Engineer: The binder covers a mostly helical patch on a Burkholderiaceae hydrolase, where aromatic and aliphatic side chains lie among charged ones.

The target is: MTRQVLFLDFDGVLHRGNSYLTPEGIVSSAPGRIELFEYAGILAQLLEPYPLVEVILSTDWVPKLGFEQARDALPIEHLRHRVCGSTFDSHADDVPYWLEMRRGWQVLQYVLRHGLTNWLALDDRRDGFESCRARLVDCQTMAGLGDVAVQGRLSQQCQKYFAGTA

The starting binder, a 78-residue minibinder, is: MDREARLRYQTARRRRAFGKRIIRRIIRIFRAALRRGRVSRASAREVRAEIREVGRRFGLSRPEVEEFLAELDEALQE

How do they fit together?

Analyst: All the structures and outcomes here come from computation, and none from experiment. The binder's first helix runs past the target's Tyr97, Met101, Trp105, Leu112 and Arg113. A loop reaches the target's Gly115, and the second helix returns past its Leu108, Arg102 and Glu100.

Engineer: Take leucine in place of the binder's Glu50, which forms a salt bridge with the target's Arg102 and lies against Trp105. Is the binder predicted to become less sticky?

Analyst: No, it is predicted to become stickier. The binder shifts, and Leu50 contacts the target's Trp105 and Leu108, while the binder's Phe30 gains the target's Leu112. Covering these hydrophobic side chains probably outweighs losing the salt bridge and two hydrogen bonds to the target's backbone. Leu50 is carried forward.

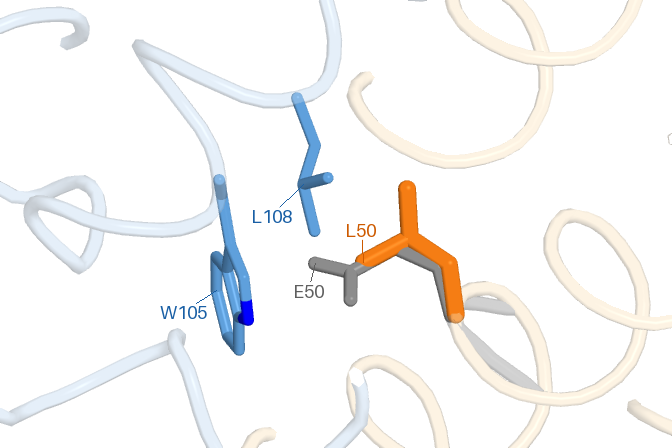
Leucine in place of Glu50 beside the target's Trp105 and Leu108, with the old binder overlaid on the new pose, the old side chain gray, the new one orange and target residues blue. In every panel, a dashed line is a polar contact in that particular model; the discussion ignores those that don't recur across predictions.

Engineer: Consider tyrosine in place of Arg25 with proline in place of Ala49. Arg25 pairs with the target's Asp93 and hydrogen-bonds to Gln109, though it sits near the positive Arg113. Ala49 grazes the target's Ser131. Is this variant expected to bind less well than the best design so far?

Analyst: Yes, much weaker binding is predicted, and no reliable pose emerges. Tyrosine cannot form the salt bridge, and proline tends to disrupt a helix, so either could be responsible.

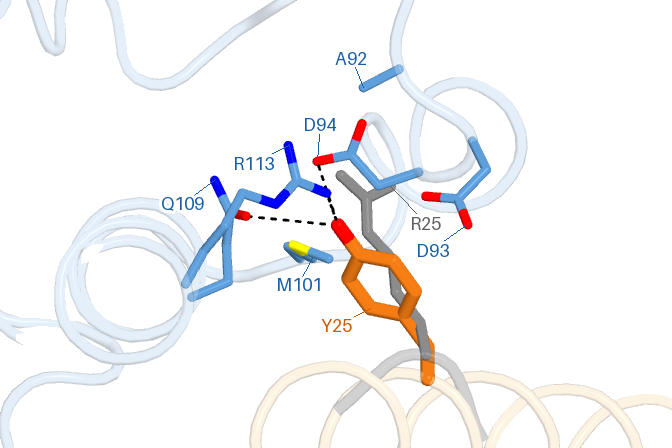
Tyrosine in place of Arg25, with the target's Asp93, Gln109 and Arg113.

Engineer: What is your estimate for glutamine in place of Arg25 alone, at that same contact with the target's Asp93 and Gln109?

Analyst: It greatly weakens predicted binding, again leaving no dependable pose. Glutamine can hydrogen-bond, but it is shorter and neutral, which suggests that arginine's reach or charge matters here.

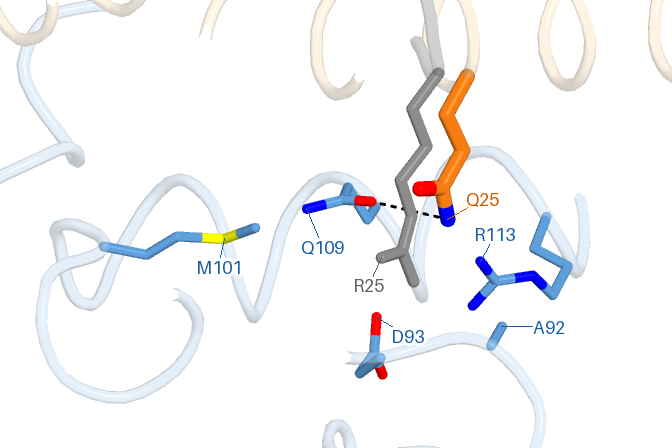
Glutamine in place of Arg25, with the target's Asp93, Met101, Gln109 and Arg113.

Engineer: This variant has isoleucine in place of Phe18 and valine in place of Arg21. Both original residues rest on the target's Tyr97, and Phe18 also meets Glu100. Is it less sticky in the prediction?

Analyst: No, it is predicted to be far stickier. The new residues keep the same partners, while the binder's Ile22 moves from the target's Trp105 to Met101, its Ile26 gains Gln109 and its Arg38 gains His114. Compact branched side chains may let the helix settle better against the tyrosine ring. Both mutations stay, though their contributions cannot be separated.

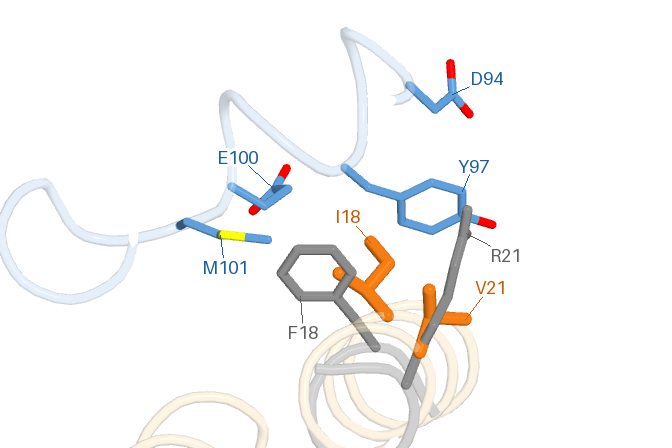
Isoleucine in place of Phe18 and valine in place of Arg21, with the target's Asp94, Tyr97, Glu100 and Met101.

Engineer: The binder's Ala33 only brushes the target's Leu112 and Arg113. With leucine in place of Ala33, is poorer binding expected?

Analyst: Yes, far poorer binding is expected, and the binder cannot be placed with confidence. A light contact need not mean spare room, and leucine may crowd the spot where the helix passes the target.

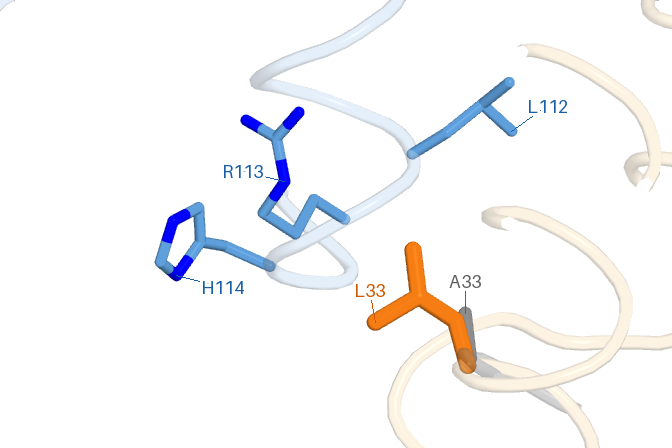
Leucine in place of Ala33, overlaid on the earlier design's pose, with the target's Leu112, Arg113 and His114.

Engineer: Ile29 sits against the target's Gln109, Leu112 and Arg113, and Phe58 against its Glu100 and Trp105. What is your estimate for phenylalanine in place of Ile29 with tyrosine in place of Phe58?

Analyst: A large loss of binding is predicted, with no trustworthy pose. A rigid ring may fit badly where isoleucine nestles among three residues, but the added hydroxyl at position 58 could also contribute.

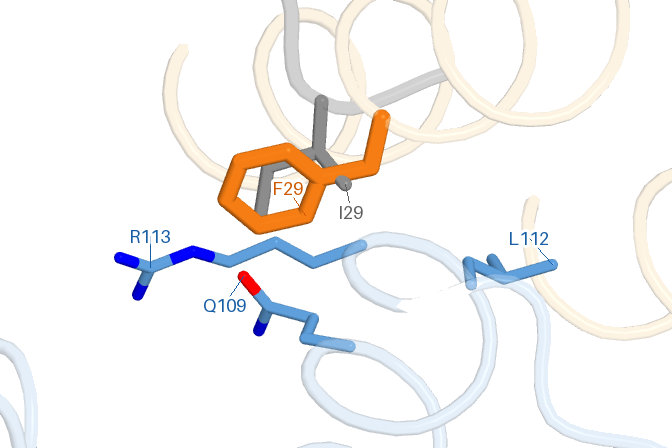
Phenylalanine in place of Ile29, with the target's Gln109, Leu112 and Arg113.

Engineer: In the binder's loop, Arg38 hydrogen-bonds to the backbone of the target's Arg113 and leans on His114. Is glutamate in place of Arg38 predicted to make it less sticky?

Analyst: Yes, much less sticky, as modelled. Glu38 only skims the target's Arg113, His114 and Gly115, although the binder's Arg36 picks up a bond to the Arg113 backbone. Carbonyl oxygens at the end of a helix attract positive hydrogen-bond donors, which probably makes arginine a better match than glutamate.

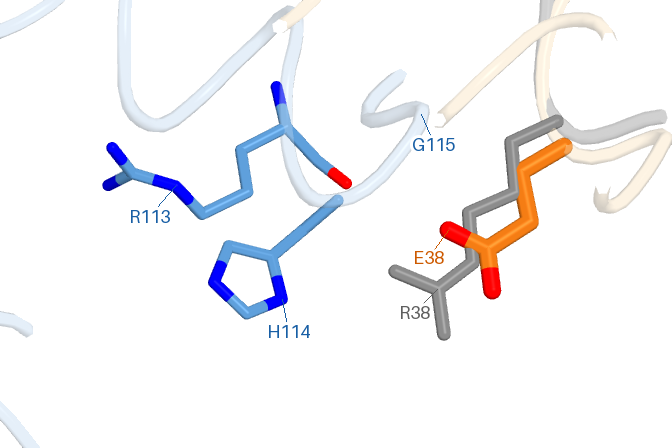
Glutamate in place of Arg38, with the target's Arg113, His114 and Gly115.

Engineer: Take methionine in place of Ile29 and leucine in place of Phe58. The originals cover the target's Gln109, Leu112 and Arg113, and its Glu100 and Trp105, respectively. Would one anticipate a drop in predicted binding?

Analyst: Yes, much weaker binding is predicted. Met29 retains only the target's Arg113 and Leu58 only Trp105, and the binder's Arg38 loses its backbone bond. Both variants that replace Ile29 fare badly, hinting that its shape matters, but both also alter position 58.

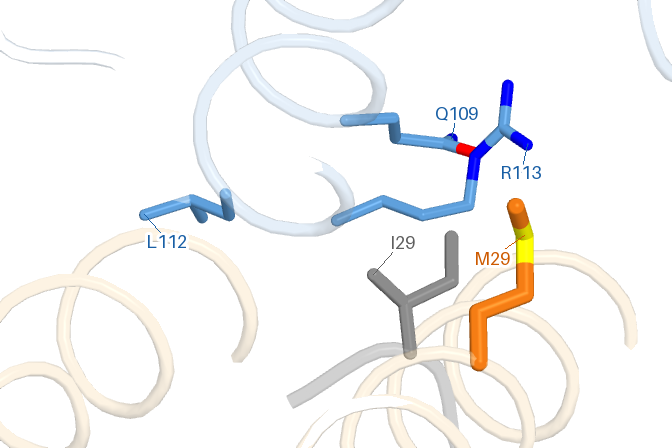
Methionine in place of Ile29, with the target's Gln109, Leu112 and Arg113.

Engineer: Does methionine in place of Ile18, which contacts the target's Tyr97 and Glu100, strengthen, weaken or preserve modelled binding?

Analyst: It weakens it sharply, by this prediction. Met18 touches the same two residues, so the contacts offer no explanation. Isoleucine's stiffer, compact shape may simply fit better.

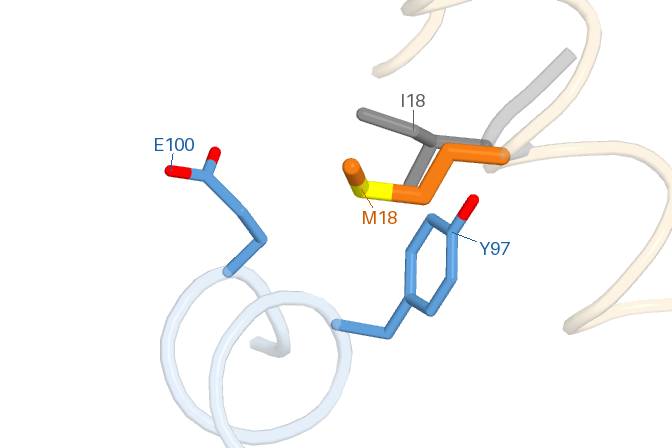
Methionine in place of Ile18, with the target's Tyr97 and Glu100.

Engineer: Arg25 now bonds to the backbone of the target's Ala92 as well as to Asp93 and Gln109, still near Arg113. With methionine in place of Arg25, is the binder expected to be less sticky?

Analyst: Yes, it is predicted to be less sticky. Met25 settles on the target's Asp94 and Met101, but the polar bonds disappear, and the binder's Ile26 and Ile29 lose the target's Gln109. Nonpolar contact seems to replace only part of what arginine supplies.

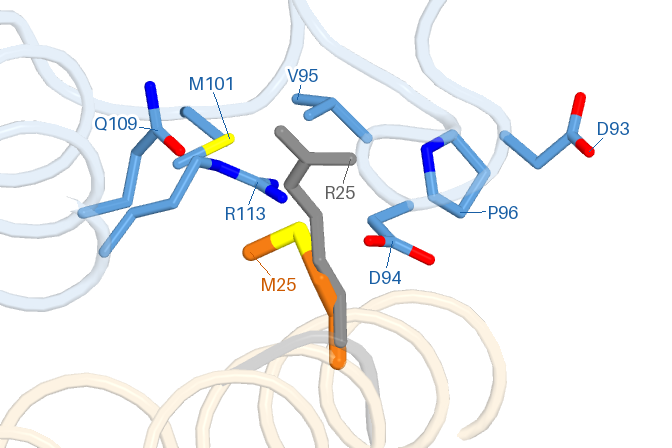
Methionine in place of Arg25, with the target's Asp93, Asp94, Met101 and Gln109.

Engineer: Consider tryptophan in place of Arg38 and aspartate in place of Val54. Arg38 holds the target's Arg113 backbone and His114, while Val54 rests on its Trp105. Is this variant predicted to bind less well?

Analyst: Yes, far weaker binding is expected. The binder moves, leaving Trp38 with just a glancing contact at the target's Ser131, and Asp54 forms a salt bridge with Arg102. That bridge apparently cannot make up for losing the loop's hold and the valine's cover of Trp105, though neither mutation can be singled out.

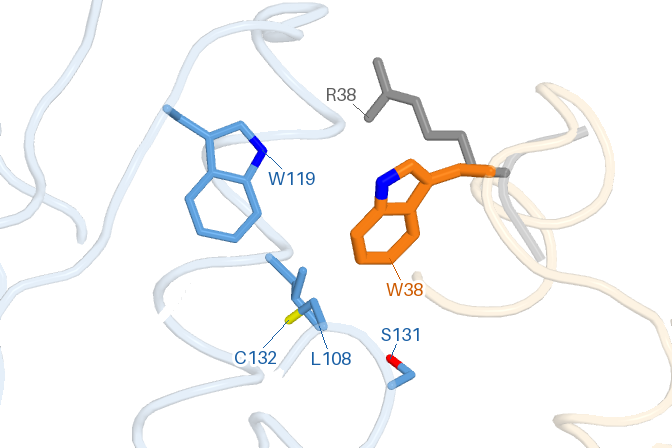
Tryptophan in place of Arg38, with the old binder overlaid on the new pose and the target's Leu108, Trp119, Ser131 and Cys132.

Engineer: The binder's Arg57 lies against the target's Trp105 and the like-charged Arg102. What is your estimate for isoleucine in place of Arg57?

Analyst: Computed binding is roughly preserved. Ile57 keeps the target's Trp105 and removes the repulsion, but the Arg102 contact goes, as does a hydrogen bond from the binder's Glu53 to Trp105. These effects may cancel, and Arg57 stays.

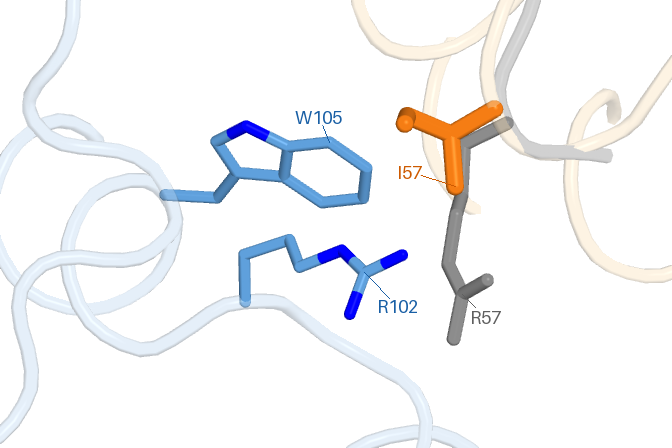
Isoleucine in place of Arg57, with the target's Arg102 and Trp105.

Engineer: This variant has histidine in place of Ala17 and glutamine in place of Phe58. Ala17 has no lasting contact, while Phe58 touches the target's Glu100 and Trp105. Is it less sticky, as modelled?

Analyst: No, the prediction is that it becomes stickier. His17 lies against the target's Tyr97 and hydrogen-bonds to it, Gln58 keeps Trp105, and the binder's Ile22 regains Trp105. Some contacts fade, including the bond from the binder's Arg25 to the target's Ala92. Histidine plausibly suits both the ring and the polar character of tyrosine, but the gain belongs to the pair, and both are kept.

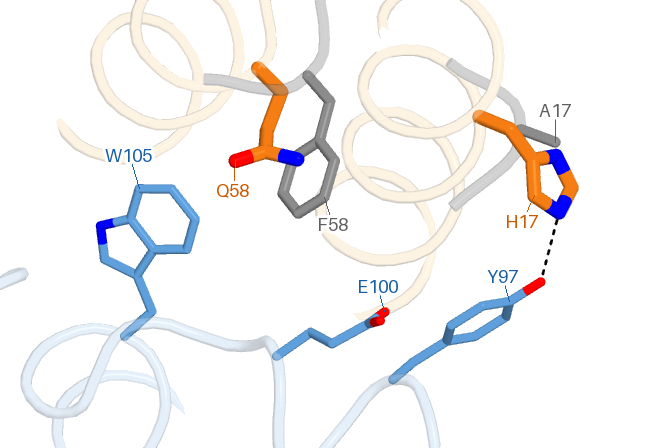
Histidine in place of Ala17 and glutamine in place of Phe58, with the target's Tyr97, Glu100 and Trp105.

Engineer: Arg25 now only grazes the target's Asp94, Met101 and Gln109, and Val54 still rests on its Trp105. With glutamine in place of Arg25 and threonine in place of Val54, is weaker binding predicted?

Analyst: Yes, a large drop is predicted. Gln25 touches the target only lightly, and Thr54 makes no stable contact. The binder's Phe30 loses the target's Leu112, and its Arg57 loses Trp105. A hydroxyl may be unwelcome against the tryptophan, but Gln25 does badly alone in an earlier design, so threonine's share is uncertain.

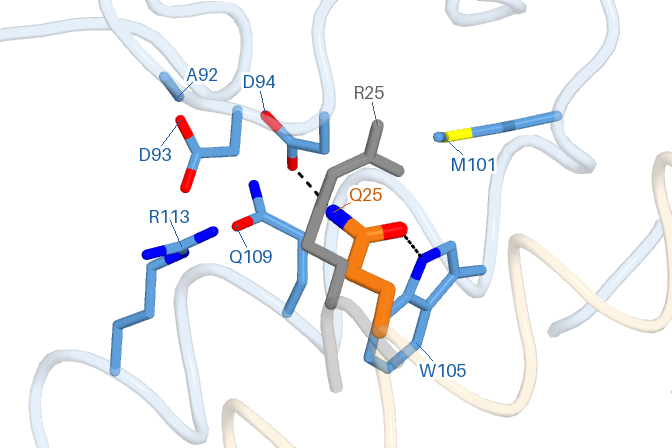
Glutamine in place of Arg25, with the target's Asp94, Met101, Trp105 and Arg113.

Engineer: What is your estimate for tyrosine in place of the binder's Leu7, which has no persistent contact with the target?

Analyst: It leaves predicted binding about the same. Tyr7 also stays clear of the target, which probably explains the result, and Leu7 remains.

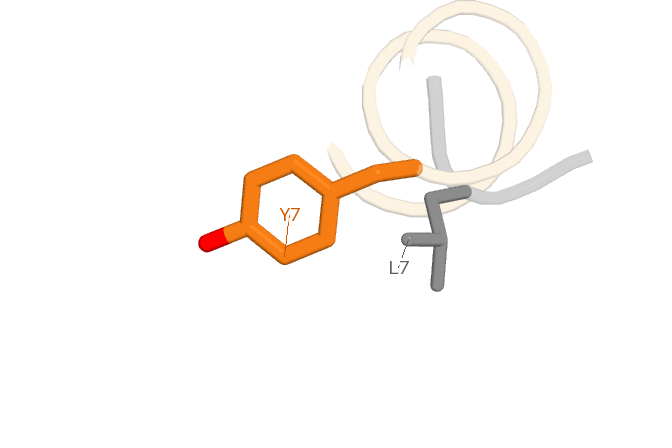
Tyrosine in place of Leu7, with no target residue near enough to draw.

Engineer: Which design comes out best overall?

Analyst: The one carrying His17, Ile18, Val21, Leu50 and Gln58. It is predicted to bind far better than the starting design, with a confidently modelled interface.

Its sequence is: MDREARLRYQTARRRRHIGKVIIRRIIRIFRAALRRGRVSRASAREVRALIREVGRRQGLSRPEVEEFLAELDEALQE

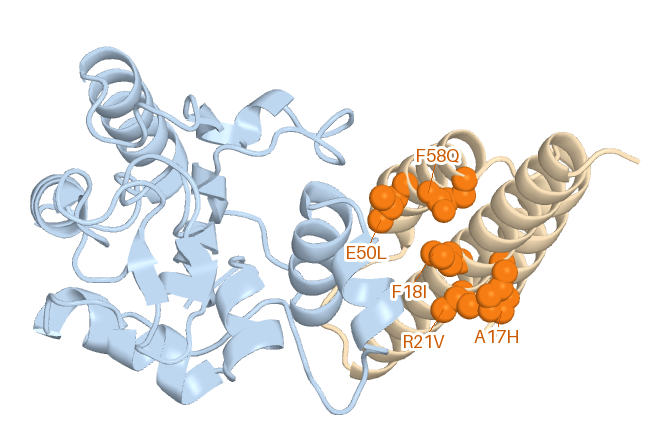
The whole final complex, with the target pale blue, the binder pale orange and the side chains that differ from the start as orange spheres.

Engineer: So what does this target want from a binder?

Analyst: The predictions favor close-fitting, mostly nonpolar cover of its Tyr97, Trp105, Leu108 and Leu112. At Tyr97, that means the binder's compact Ile18 and Val21, with His17 adding a hydrogen bond. Around Trp105, it means the binder's Ile22, Leu50 and Val54, flanked by Gln58 and by either arginine or isoleucine at position 57. Leu50 also covers the target's Leu108, while the binder's Ile29, Phe30 and Val47 cover Leu112.

At the edges, the predictions favor arginine. The binder's Arg38 bonds to the target's Arg113 backbone, and its Arg14 pairs with the target's Glu100. Arg25 is worth keeping too, since every variant replacing it fares worse, although its final contacts do not show why.

On the binder, they argue against extra bulk at position 33, methionine at 18 and a negative charge at 38. Less certainly, because these mutations come in pairs, they disfavor replacing Ile29, a polar residue at 54 and proline within the second helix.